The target is Immunity protein 50 from Hymenobacter.

Target sequence: MAATENPVISRIINHEVVREHFGYWPDFHDAEVTKVTFEANPGYWPSATFTIAAFETTAKVDAKGYYQLTKQCDIELQFSGIRKMEFEDFSHQNVIFDLEFEQQGSNIECRFDSSTGLEATILAEEVLVLGLTPTKQ

Its site joins a loop (I12 to N14) and the following helix (H15, E16, V17, E20) to a set of strands, where L128, L130, G131 and L132 offer a largely nonpolar surface alongside the acidic E76 and E126.

The binder is a 92-residue minibinder that meets this site with helices 3 and 4.

Starting sequence: SSNMEGVSPEIMKKVADAISEVFKEAGIDEEVKVEDLEELKEFLREVAKKYGLIQLSNILMRVDKALRDEENKQQVKRVMDAIKDVFREAQQ

Predicted complex (target, then binder):
Amino acid sequence: MAATENPVISRIINHEVVREHFGYWPDFHDAEVTKVTFEANPGYWPSATFTIAAFETTAKVDAKGYYQLTKQCDIELQFSGIRKMEFEDFSHQNVIFDLEFEQQGSNIECRFDSSTGLEATILAEEVLVLGLTPTKQ
Amino acid sequence: SSNMEGVSPEIMKKVADAISEVFKEAGIDEEVKVEDLEELKEFLREVAKKYGLIQLSNILMRVDKALRDEENKQQVKRVMDAIKDVFREAQQ
């Protein structure tokens, strides 16, 4: 993680707000996709906004032996200028195993590879962070 | 790129108001006067120089929130594209 950071992350507009919150760009492992909103955008390309419930797992262990979570937040991640999208199995629980970004020419390909629920591949012109809202108290 | 790609005064006022709220929350006592897209871009370039990406980030997110319910999606896109352009310039 610390030795290699995917350079395409720097193409995500406003990725800095996520880095400021966590201190790094997280891998989103075990994060949950709780909402997806699609916009057709007549006259131009479609967009999709994913709400991701994310957190940091600490090395601290509570009295019951579970790893403690911190920095819980909802992240709104928008894909715009979508050229191609495969979107399957969105359910009441969608848990991310891997969230991968890859540069594809002038576009970005994103893959949601899930432990449970949603599987998606999105080829988009732009990816941006529209919001980050702390949620845990 | 100029005359045919305008944004209504009503939408520009919402943009200016959103920026004003960001400044208020940040303790920045500066007047926000932005009446068209060119003024917006120049203003945001100065924000990036003077206050950095943090305030530009706050502006991007606040303007997006302020314009979510606008019916004229084409004009909303023009505003958001202008902000994104400045953001990209500042990020290198």

All structures and binding outcomes here are computed, and none has been checked by experiment. Each design edits the incumbent, the best binder so far.

The K84->L variant shows poorer predicted binding. In the incumbent, K84 on helix 4 rests against target I13 and forms a salt bridge with target E126. Leucine keeps the hydrocarbon but drops the charge, and the binder can no longer be placed reliably, which suggests the ion pair matters. K84 stays.

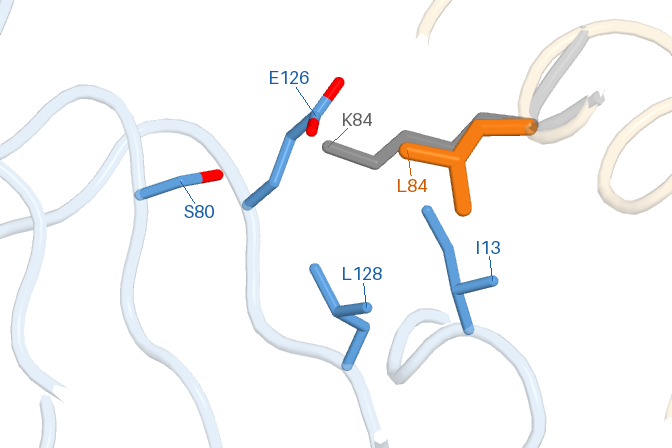
K84->L overlaid on the earlier pose near target I13, S80, E126 and L128, with the old side chain gray, the new one orange and target residues blue. Only one of the repeated predictions is pictured each time, with dashes for its possible hydrogen bonds; some don't hold up in repeat predictions, and the text doesn't count them.

Flag on F87->A: possible affinity loss in the model. F87, on helix 4, lies against target I13 and N14. With alanine the docking becomes uncertain, probably because a methyl group cannot cover the loop as the ring does. The edit is dropped.

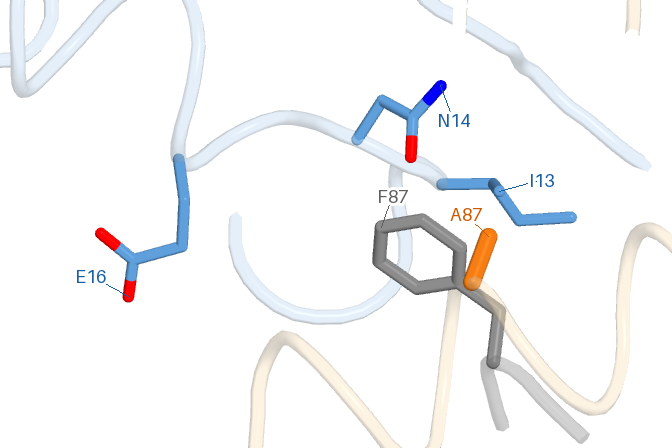
F87->A beside target I13, N14 and E16.

From what the model says, I54->K with S57->Y likely diminishes binding. On helix 3, I54 touches target E20 and S57 hydrogen-bonds to target N14. The variant has no dependable binding mode. Tyrosine may be too large for the serine's place, but the lysine could also be responsible. Neither is kept.

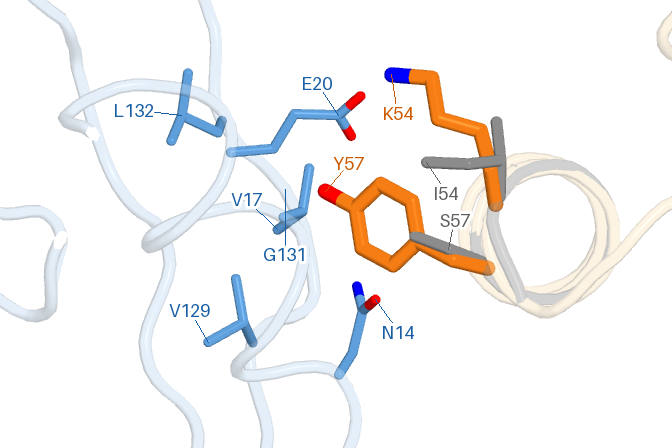
I54->K and S57->Y overlaid on the earlier pose near target N14, V17, E20 and G131.

Provided Q91->A is present, the binder's hold on the target is expected to loosen. Q91, on helix 4, hydrogen-bonds to the backbone of target N14 and leans on target E16. Alanine's side chain cannot make that bond, and the uncertain placement that results suggests a lost anchor. Q91 stays.

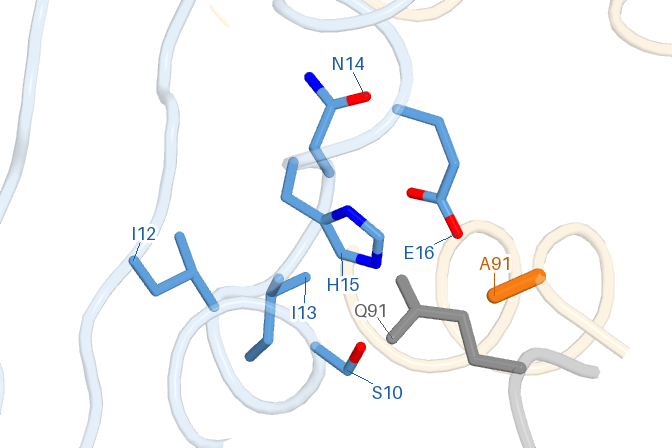
Q91->A beside target I13, N14, H15 and E16.

Relative to the incumbent, R68->K with Q74->E is predicted to bind far better. Beforehand, R68 on helix 3 forms a salt bridge with target E76, and Q74 on helix 4 grazes target Y44. Neither replacement keeps a steady target contact, while binder S57 gains packing against target V17 and binder K84 against target E126. These shifts hardly explain so large a gain, and neither edit can be credited alone. The pair makes the new incumbent.

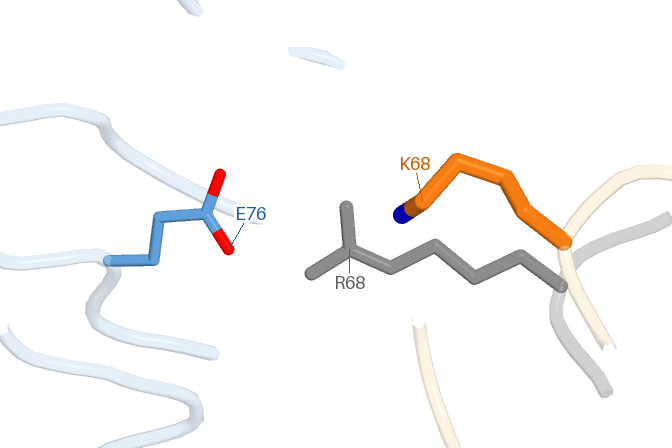
R68->K beside target E76.

The variant with L53->Y and R88->Q shows much poorer predicted binding. L53 on helix 3 sits against target E16, while R88 on helix 4 touches target I13 and pairs with target E126. No convincing complex emerges after the edits. The lost charge, the bulkier ring or both could be the cause, and both edits are discarded.

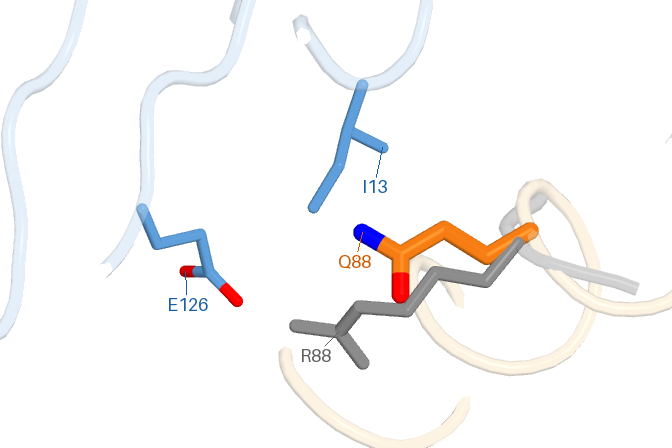
R88->Q overlaid on the earlier pose near target I13 and E126.

Flag on M61->Q: possible affinity gain in the model. M61 on helix 3 lies over target G131. Glutamine, of similar length, keeps that contact and adds a hydrogen bond to target T133, so a polar tip seems to suit this part of the strands. The edit is carried forward.

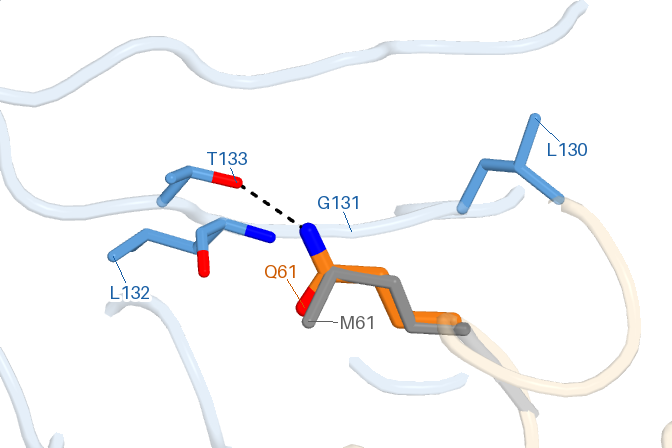
M61->Q beside target L130, G131, L132 and T133.

From what the model says, D64->K likely diminishes binding sharply. D64 on helix 3 touches target L130 and sits near the like charge of target E76. Lysine might seem a natural partner for that glutamate, yet the binder loses its defined placement. The old contacts do not explain this, and D64 stays.

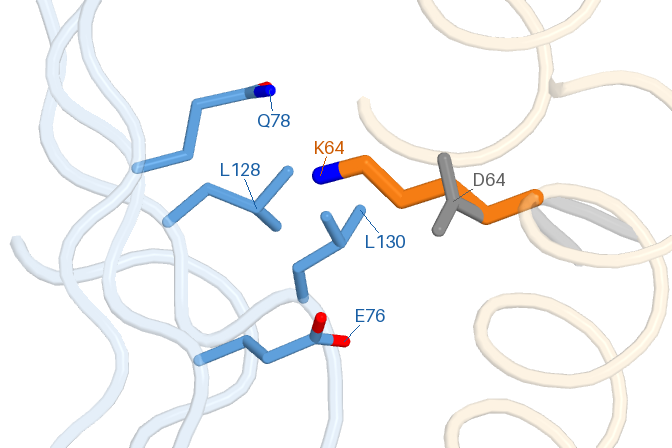
D64->K overlaid on the earlier pose near target E76, Q78, L128 and L130.

With R88->G present, the binder's hold is expected to loosen greatly. Glycine removes the side chain that meets target I13 and E126, and the docking becomes unreliable. Here the edit stands alone, which argues that arginine matters, though glycine may also destabilize helix 4. The incumbent stands.

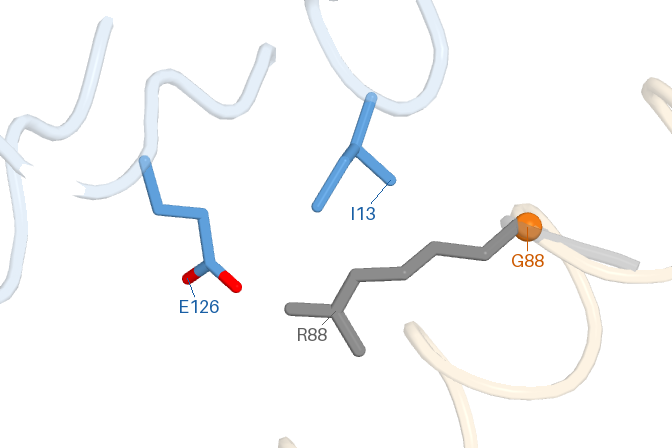
R88->G overlaid on the earlier pose near target I13 and E126.

Relative to the incumbent, F87->Q is predicted to bind far worse. The ring against target I13 and N14 gives way to a flexible amide, and the model finds no settled arrangement. Together with the alanine result, this points to a need for a broad nonpolar side chain. F87 stays.

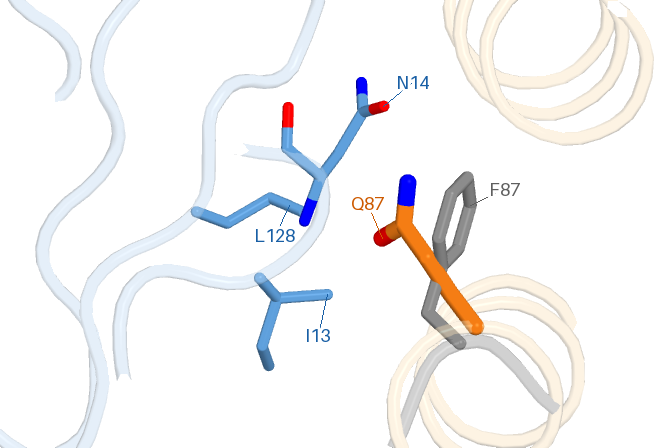
F87->Q overlaid on the earlier pose near target I13, N14 and L128.

The variant with R88->W and Q91->L shows much poorer computed binding. These side chains can supply neither the salt bridge to target E126 nor Q91's hydrogen bond to the target N14 backbone, and the complex is poorly defined. Nonpolar bulk appears to be no substitute, although the two effects cannot be separated. Both edits are dropped.

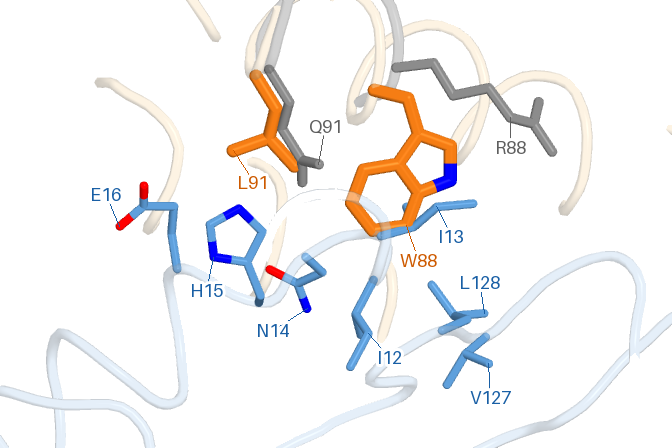
R88->W and Q91->L overlaid on the earlier pose near target I13, N14, E16 and L128.

Flag on S57->T: possible gain in predicted affinity. Threonine keeps the hydrogen bond to target N14 and nestles against target G131, whereas serine touches target V17. Its extra methyl may fill space over the glycine. Nearby, binder L53 picks up target V17, binder L60 trades target N14 for L128, and binder Q61 hydrogen-bonds to target E76. Binder I54 loses its packing against target V17 and E20. This design becomes the incumbent.

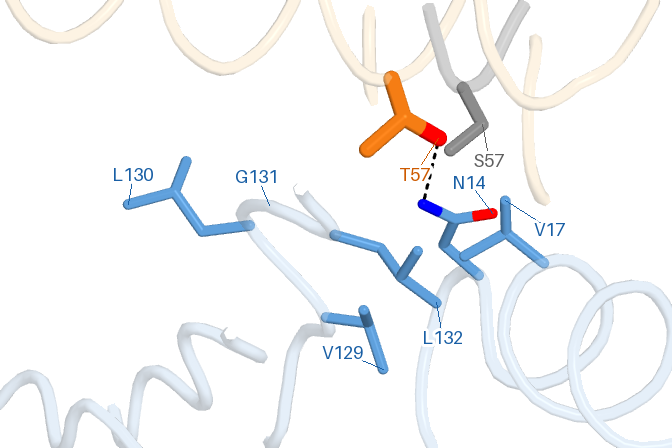
S57->T beside target N14, V17, L130 and G131.

From what the model says, D64->Y likely has little effect on binding. Tyrosine keeps the contact with target L130 and hydrogen-bonds to target E39. Elsewhere, binder Q91 gains a hydrogen bond to target H15, but binder D81 nears the like charge of target E126, perhaps offsetting the gains. Position 64 apparently need not be acidic, despite the lysine result. The incumbent keeps D64.

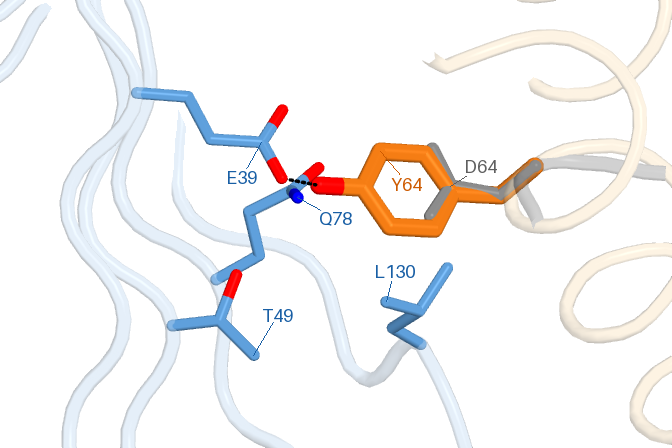
D64->Y beside target E39, T49, Q78 and L130.

With R62->N present, the binder's hold is expected to stay about the same. Neither side chain at this helix 3 position steadily engages the target, which may be why. Binder F87 gains a contact with target I13, and binder Q91 a hydrogen bond to the target I12 backbone, without evident benefit. The edit is not retained.

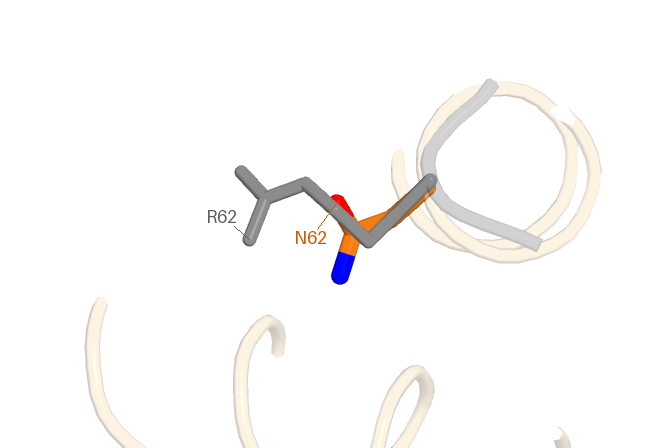
R62->N, with no target residue close enough to be drawn.

Relative to the incumbent, I54->L probably binds the same in the model. Both isomers only brush target V17 and L132, so moving the branch point presumably changes little. I54 stays.

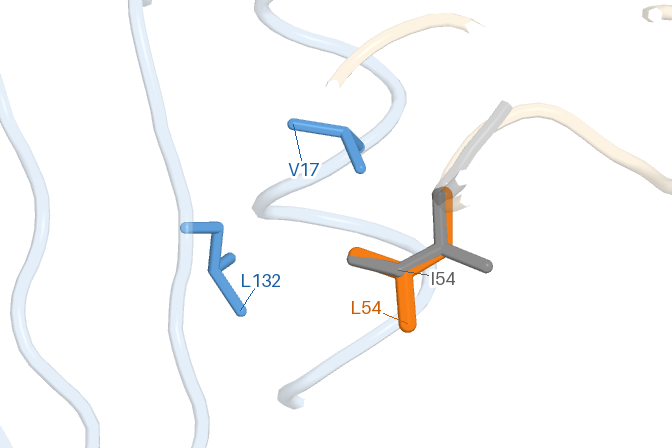
I54->L beside target V17 and L132.

The I54->M variant shows essentially unchanged predicted binding. The longer methionine makes fuller contact with target V17 and L132, and binder Q91 gains a hydrogen bond to target H15. The position seems to accept several nonpolar shapes without rewarding extra reach, and the incumbent stands.

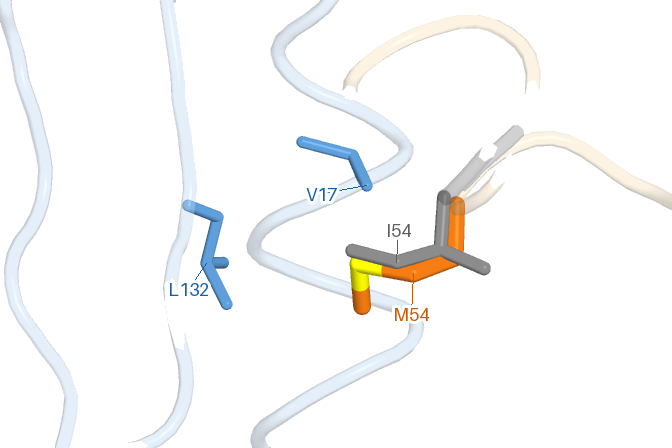
I54->M beside target V17 and L132.

The best design overall carries S57->T, M61->Q, R68->K and Q74->E. It is predicted to bind far better than the start, with a confidently modeled interface.

Final sequence: SSNMEGVSPEIMKKVADAISEVFKEAGIDEEVKVEDLEELKEFLREVAKKYGLIQLTNILQRVDKALKDEENKEQVKRVMDAIKDVFREAQQ

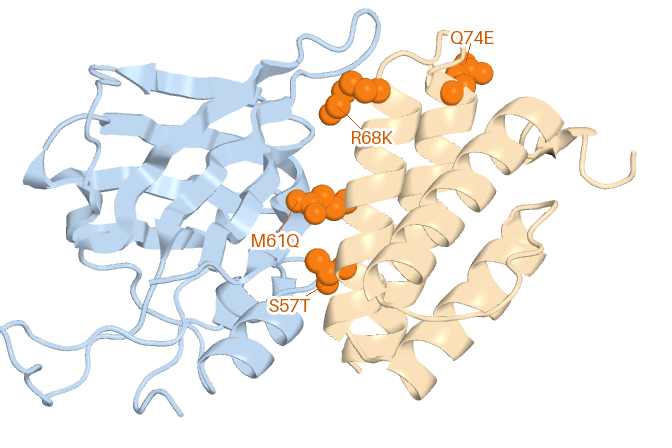
The final complex, with the target pale blue, the binder pale orange and side chains that differ from the start as orange spheres.

On binder helix 4, the predictions favor positive side chains, K84 and R88, facing target E126, a large nonpolar ring at 87 against the target loop, and a glutamine at 91 bonding to the backbone of target N14 and H15. On helix 3, they favor threonine at 57, between target N14 and G131, and glutamine at 61, within reach of target E76 or T133. Binder K68 and E74 are favored as a pair, for unclear reasons.

Further packing comes from binder L53 on the target helix, binder L60 on target L128 and L130, and binder K77 on target Y44, though none is edited alone. Binder position 54 tolerates leucine or methionine, 62 asparagine and 64 tyrosine, all without gain. The predictions argue against lysine at 64, against combining K54 with Y57, and against stripping helix 4 of its charges at 84 and 88, its ring at 87 or its amide at 91.